# Mutating a minibinder against a Chloroflexota response regulator

The target is a response regulator transcription factor from Chloroflexota.

Target sequence: MVIRLIIAEDHQIVREGLRLFLNAQPDMKVVAEAENGKQALEAVQRYKPDVLLLDLLMPEMDGLAVLRALPQTAPETHVLVLTSANEDRLVLPAVRAGATGYVLKNISSAELAEAVRKVARGEPVLHPEITRMLMREVRQGPGAVAGEAFTQRELEVLSLLAHRLTNREIAAELGVSETTVKTHVRNILRKLGVSTRAEAARYAREQGLG

Starting binder sequence: SSIAEKILEYIEKRVKNPSQKKRYEKLKAEINSEDPLEFYEKLAELFVDILEEQGKLSKEEQEVLKSLILQLMKLMQ

Modelled complex:
Amino acid sequence: MVIRLIIAEDHQIVREGLRLFLNAQPDMKVVAEAENGKQALEAVQRYKPDVLLLDLLMPEMDGLAVLRALPQTAPETHVLVLTSANEDRLVLPAVRAGATGYVLKNISSAELAEAVRKVARGEPVLHPEITRMLMREVRQGPGAVAGEAFTQRELEVLSLLAHRLTNREIAAELGVSETTVKTHVRNILRKLGVSTRAEAARYAREQGLG
Amino acid sequence: SSIAEKILEYIEKRVKNPSQKKRYEKLKAEINSEDPLEFYEKLAELFVDILEEQGKLSKEEQEVLKSLILQLMKLMQ
């Protein structure tokens, strides 16, 4: 059985190279190519491939929009994202949007071909760093961005900062001392890498915590 | 030696027409270019052209091709 692939990549020579590599595999066939998200969606609907190989790193490719649209329009097509480690902030959104696999670009060619095969069967393919990020999110919730996770109490304080409560009001709400709240605020500022309470409150509102 | 040197050695042995030979010589002179993205793009274009002429790729050629394409993707960030 031949795995039918679409490549979504906006840079021509990268796209051509990927096509040549994937077509060299005896069990694979690139059936279409796309240079942007619109073309990718159109090609997936027309060709109904087994796997969409999607590069999220391109500034002119709205890859997350493609991922969000596919469950409604092509639920049997699996997505394998190929990306660099430097795009950590896109990794979790891509997996949450329904990517079946997510691999780093330092993967060997044997590993890339095997990732395609696994994804074609619907098997998850996740780099270990992505697995750790997902496990951290399950245990701690969203919003841990500065490389150090927020504690549960810190998340509660951060949410209340978004609602513009004073430290006294936060202390009353949580049943703790104002000194305890000040300590949590200080730790929040350090973990976010910001200098002021207002910056933390703005961050919380932007993340939908308030 | 670098992946670029390895690919250039491969190309040297397989270049068959004057256009490809001219491209090869220019790339050889530019291996230490101040614009590595442009260099690797041109290198990839010539390498892919030669590989497509052959039809079938060896396992080694597949590894080199993948490495070159992923190097390009890294440089384009």

All structures and effects on binding described here are computed predictions, not measurements.

## Around target H11, I13 and V14

Step 1 modifies the binder through M76Q, and its predicted affinity holds steady. The methionine packs against target H11 and V14. Glutamine keeps the H11 contact and adds a hydrogen bond there but leaves V14, while binder M73 loses target D55. Gains and losses appear to cancel, and the starting design remains the parent sequence.

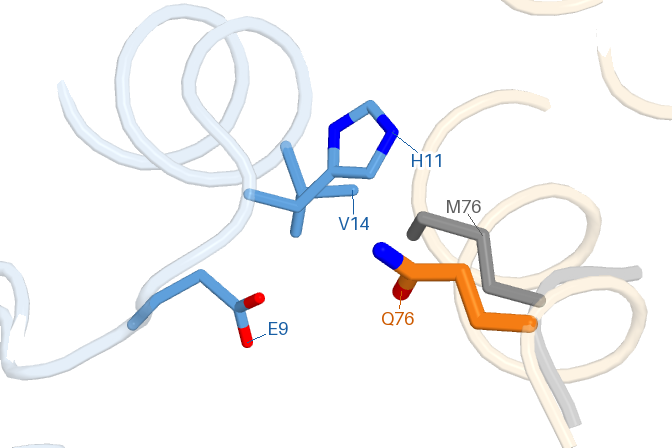
M76Q beside target E9, H11 and V14, with the old side chain in gray, the new one in orange and target residues in blue. Here and below, any dashes link polar atoms that lie close in one sampled model; the discussion ignores those that don't recur across predictions.

E41A with L75I is predicted to make the binder much less potent. Binder E41 only grazes target I13, and L75 has no stable target contact. The variant cannot be docked reliably, and these sparse contacts do not explain why. Both mutations are dropped.

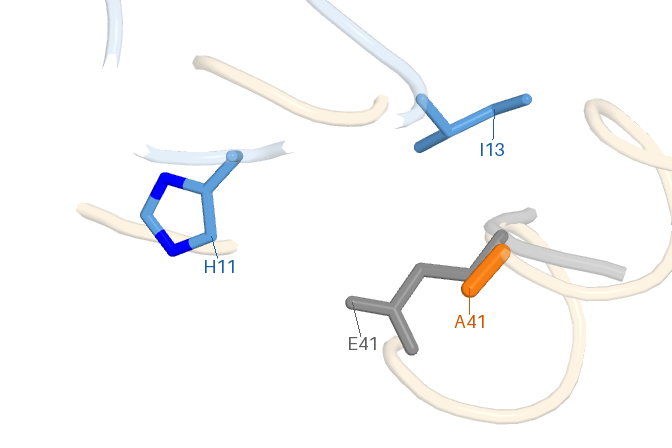
E41A near target H11 and I13.

Once E41K is made, the binder is expected to grip more loosely than the parent sequence. Its placement is again uncertain. Alanine and lysine both remove a negative charge, so the carboxylate may matter more than its marginal contact suggests. E41 is retained.

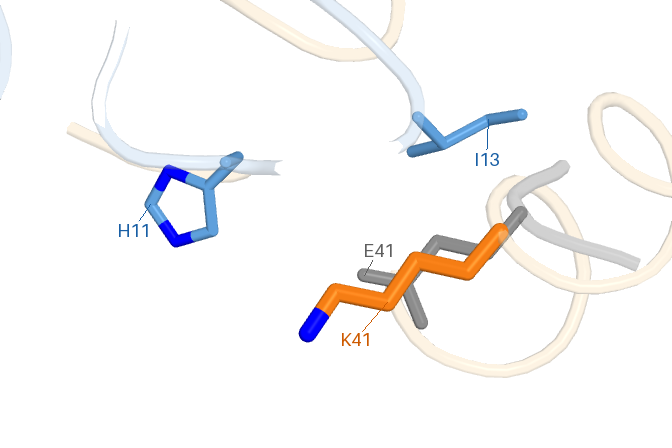
E41K near target H11 and I13.

With M73F, predicted affinity falls. Binder M73 lies against target V14, D55 and L82, and its backbone hydrogen-bonds to K105. No dependable complex emerges with phenylalanine, whose rigid ring may not fit where a flexible chain does. M73 stays.

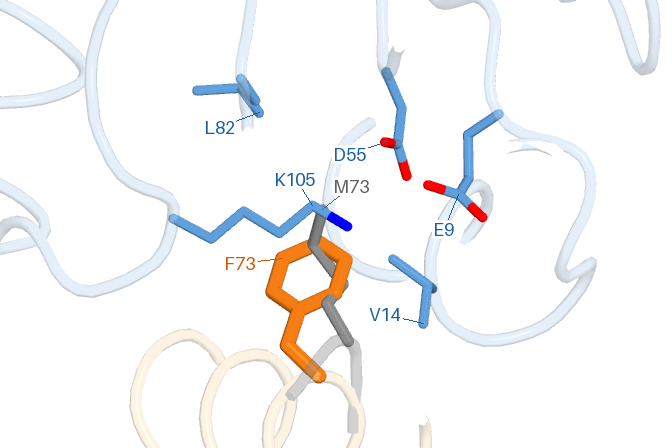
M73F among target E9, V14, D55, L82 and K105.

## Along the target helix bearing L20 and F21

L51I leaves the binder less potent in the model and is discarded. Binder L51, in helix 3, rests on target L20, whereas the isoleucine variant has no well-defined placement. The two residues are equally large and similarly nonpolar, so branching next to the backbone is a plausible cause.

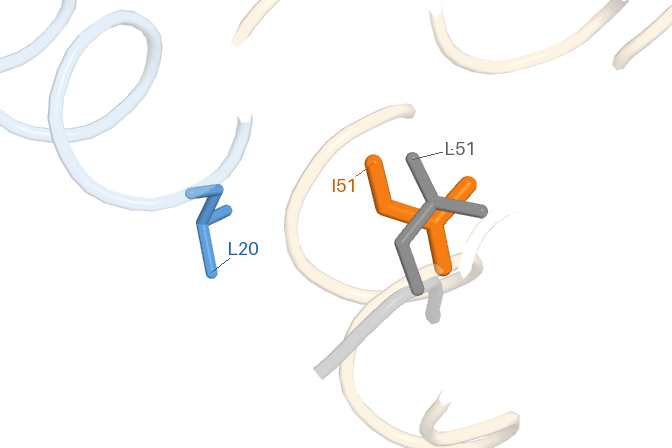
L51I beside target L20.

Once V48I and K74L are made, the binder is expected to hold the target more tightly. Position 48 shifts from target I13 to G17 and L20, where a longer nonpolar side chain can cover the space left by glycine. L74 still packs against target K105, without placing a like charge beside it, and gains a backbone hydrogen bond to S84. Binder L72 picks up target I13 as A44 loses it, and binder E63 reaches target S108. Neither mutation can be credited alone, and the pair enters the parent sequence.

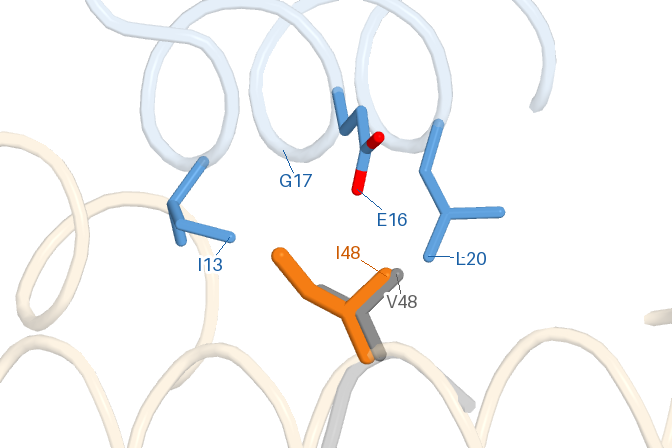
V48I with target I13, E16, G17 and L20.

Step 7 introduces L57M and Q62Y, and predicted affinity drops sharply. Binder L57, in the loop before helix 4, touches target L20 and A24, while Q62 lies on F21 and hydrogen-bonds to Q25. The rejected variant yields no reliable complex. Tyrosine may be too bulky to preserve that bond, though the methionine could also be responsible.

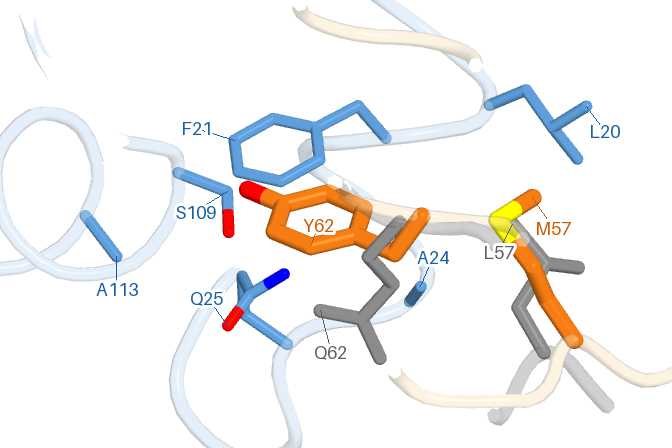
The Q62Y and L57M variant laid onto the earlier design's pose, with target L20, F21, A24, Q25, S109 and A113.

Q62W with M76Q is computed to make the binder far less potent, and is set aside. Its placement is uncertain, so the contacts of Q62 with target F21 and Q25, and of M76 with H11, cannot be confirmed. M76Q was neutral on the starting design, which points tentatively to tryptophan as a second poorly accommodated ring at 62.

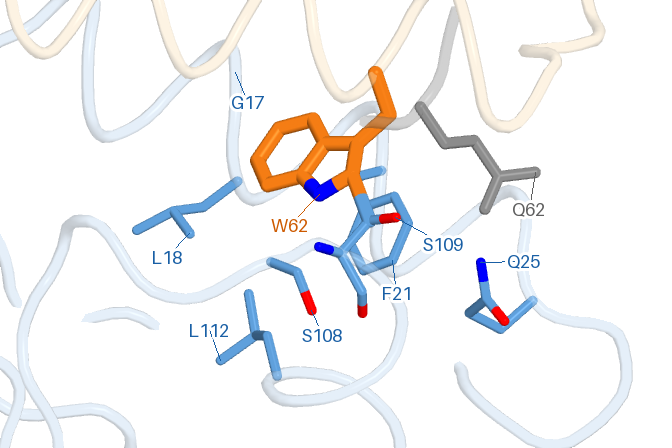
Q62W with target G17, L18, F21, Q25, S108, S109 and L112.

## Binder helix 4 and its flanking loops

After L65G and M73E, the expected grip is much looser, and neither is kept. Binder L65 spans target L20 and F21, and M73 now meets V14, D55, L82, T83 and S84. The variant has no trustworthy position. Glycine removes a packing side chain and tends to destabilize helices, while glutamate could put a negative charge near D55. Either might account for the loss.

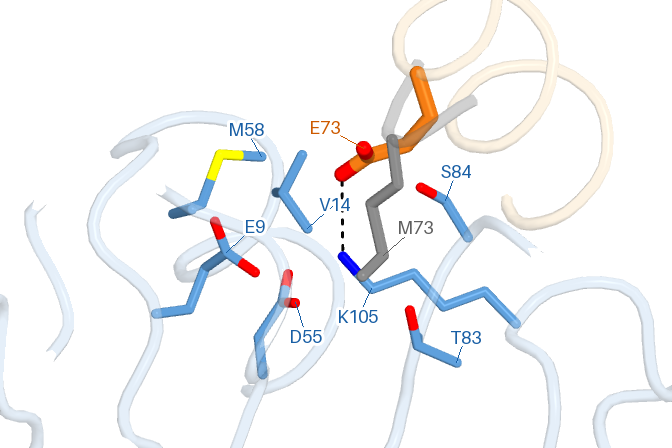
M73E with target E9, V14, D55, M58, T83, S84 and K105.

When the binder is modified through L57K and E63N, its predicted affinity falls steeply. Binder E63 touches target S108 and hydrogen-bonds to the backbone and side chain of S109. The shorter asparagine may fail to reach them, and lysine puts a charge where L57 meets nonpolar L20 and A24. Without a reliable complex these remain inferences, and both mutations are dropped.

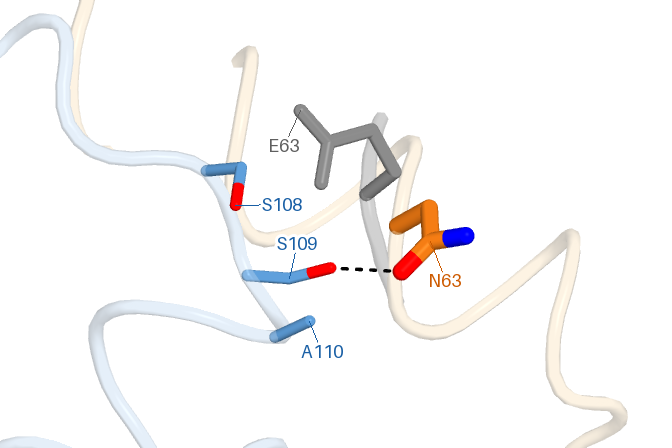
E63N beside target S108, S109 and A110.

L65F is predicted to leave the binder much less potent, with no settled placement. Leucine at 65 fits against target L20 and F21. Taken with the glycine variant, this suggests a site that needs a nonpolar side chain of moderate size, and L65 stays.

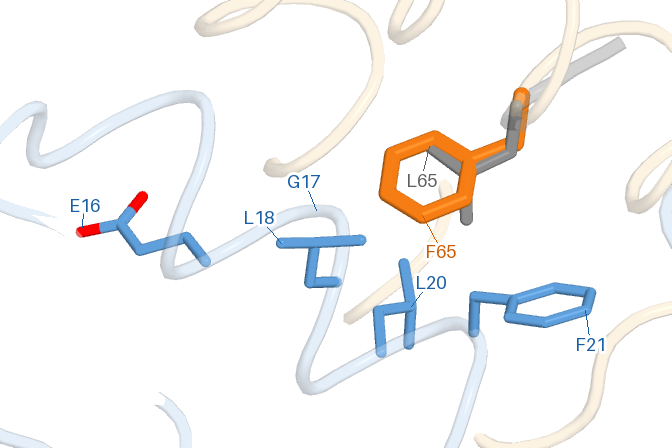
The L65F variant laid onto the earlier design's pose, with target E16, G17, L18, L20 and F21.

Once I69T and L74I are made, the binder is expected to grip far more loosely. Binder I69 sits on target V14, G17 and L18, a nonpolar patch that threonine would probably cover poorly. Isoleucine at 74 could also disturb the contacts with K105 and S84. The docking is too uncertain to tell, and the pair is rejected.

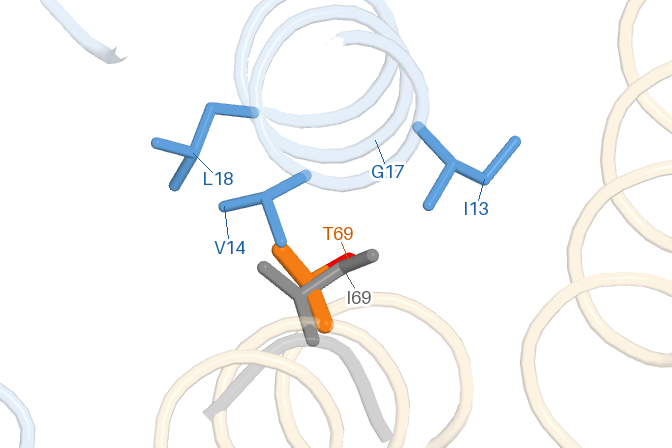
I69T facing target I13, V14, G17 and L18.

Step 13 applies Q77M, and modelled affinity declines. The binder's terminal glutamine only brushes the target's L57, whereas methionine packs against target S84. Binder K66 gains target F21, and M73 loses T83. These changes do not clearly explain the decline. Q77 is retained.

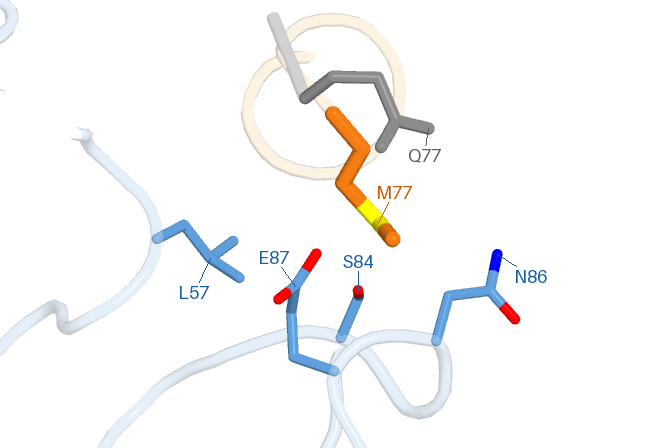
Q77M near target L57, S84, N86 and E87.

E63R makes the binder less potent in the prediction. The glutamate's contacts with target S108 and S109 disappear, and arginine forms no lasting replacement. A carboxylate accepts hydrogen bonds from serine hydroxyls and backbone amides, which arginine's donor side chain cannot do. E63 stays.

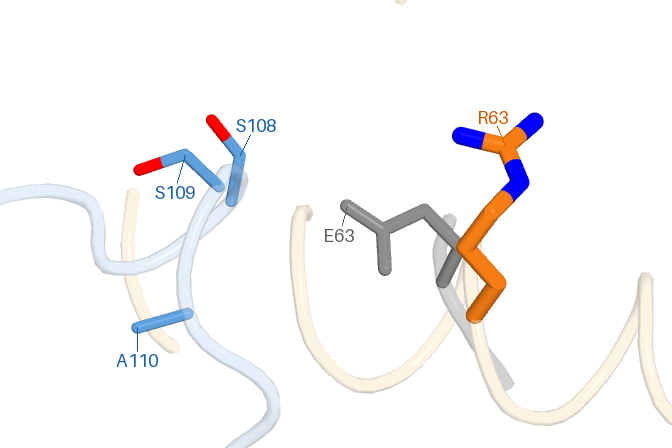
E63R beside target S108, S109 and A110.

With E63Q and I69F in place, the expected grip is much weaker, and no reliable complex forms. Glutamine keeps the length of E63 but removes its charge beside target S109. Phenylalanine may overfill the space over V14, G17 and L18. The effects cannot be separated, and neither mutation is carried forward.

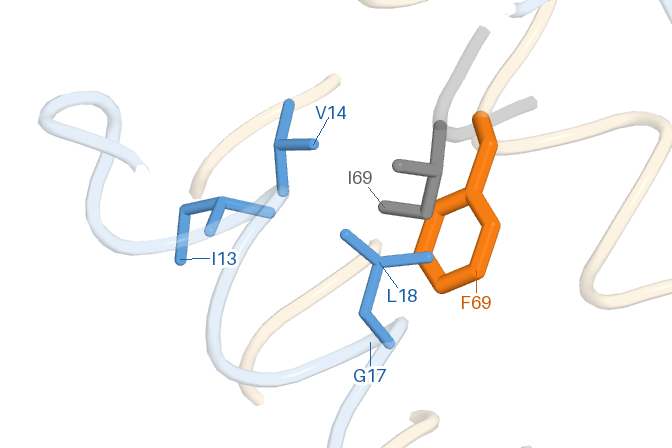
I69F facing target I13, V14, G17 and L18.

Step 16 changes the binder through E45L and I69A, and predicted affinity drops sharply. Binder E45 packs against target I13, and alanine at 69 would probably leave a gap over V14, G17 and L18. This variant also lacks a dependable placement and is discarded. Threonine, phenylalanine and alanine at 69 all fare badly, although each comes with a second mutation.

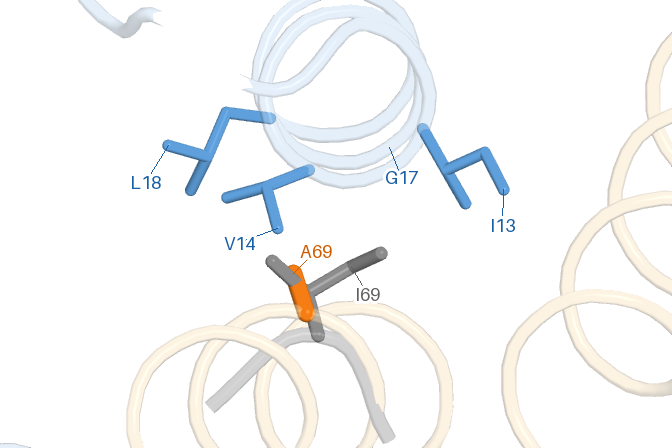
I69A facing target I13, V14, G17 and L18.

## The target segment from K105 to L112

L70Q is predicted to make the binder more potent than the parent sequence. Leucine packs against target L82 and K105, whereas glutamine lies against N106 and hydrogen-bonds to its backbone. The amide probably suits the exposed polar groups of this loop. Binder K66 gains a bond to the K105 backbone and a contact with L112, and M73 gains K105. K66 and E63 both lose target S108, and E63 loses its bond to the S109 backbone. Q70 joins the parent sequence.

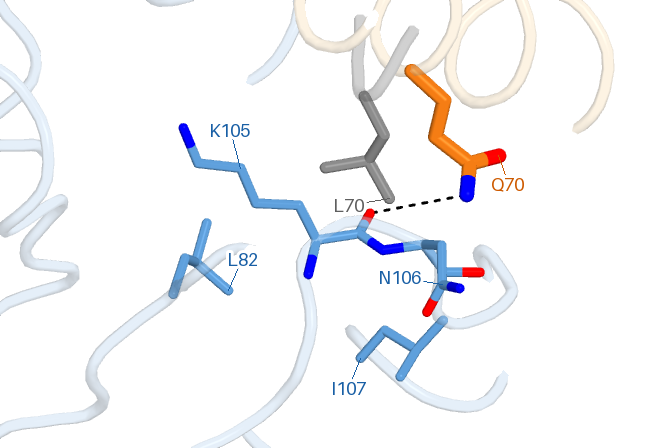
L70Q with target L82, K105, N106 and I107.

Once K66F is made, the binder is expected to grip much more tightly, and the mutation is kept. Lysine hydrogen-bonds to the backbone of target K105 and I107 and touches S109 and L112. Phenylalanine gives up those bonds and packs against F21, S108, S109 and L112. Burying a ring between F21 and L112 appears to outweigh both the lost bonds and the lost contacts of binder I48 with target L20 and binder L57 with target A24.

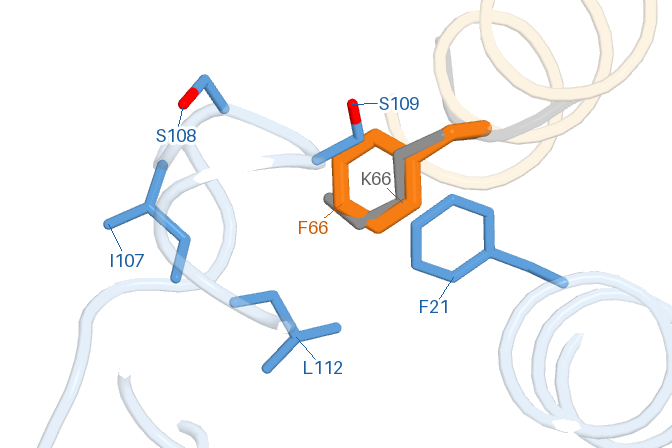
K66F with target F21, I107, S108, S109 and L112, showing the old binder laid onto the new pose.

## What the predictions favor for this target

The best design carries V48I, K66F, L70Q and K74L. It is predicted to bind far better than the starting design, with a confidently modelled interface.

Final binder sequence: SSIAEKILEYIEKRVKNPSQKKRYEKLKAEINSEDPLEFYEKLAELFIDILEEQGKLSKEEQEVLFSLIQQLMLLMQ

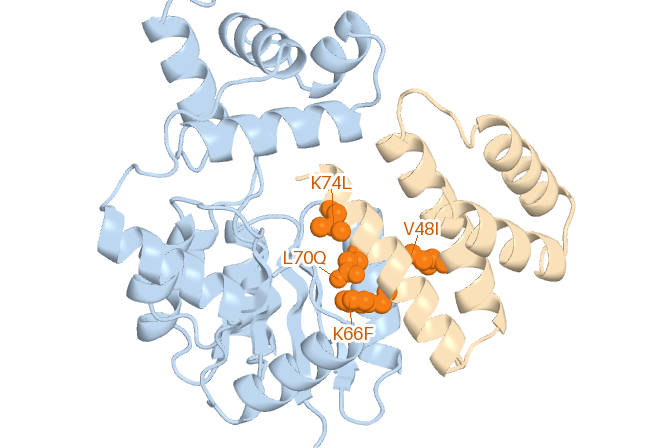
The whole final complex, with the target in pale blue, the binder in pale orange and the side chains that differ from the start as orange spheres.

The predictions favor a closely fitted nonpolar core on binder helix 4. I69 covers target V14, G17 and L18, L65 spans L20 and F21, and flexible M73 meets V14 and K105. An aromatic ring at 66, against target F21 and L112, gives the largest predicted gain. Binder L51 and L57 extend the core over target L20.

Around this core, the predictions favor polar side chains with specific partners. Binder Q70 bonds to the target backbone from K105 to I107, E63 to S109, Q62 to Q25 and Q77 to S84, while E52 forms a salt bridge with R19. In the final model, binder E41 bonds to target H11 and T179, and binder D35 to target S177 and T180.

The changes to avoid are rings at binder positions 65 and 73, isoleucine at 51, positive charges at 41 and 63, and methionine at 77. Rings at 62 and replacements of L57 or I69 also look unfavorable, though that evidence comes only from paired mutations.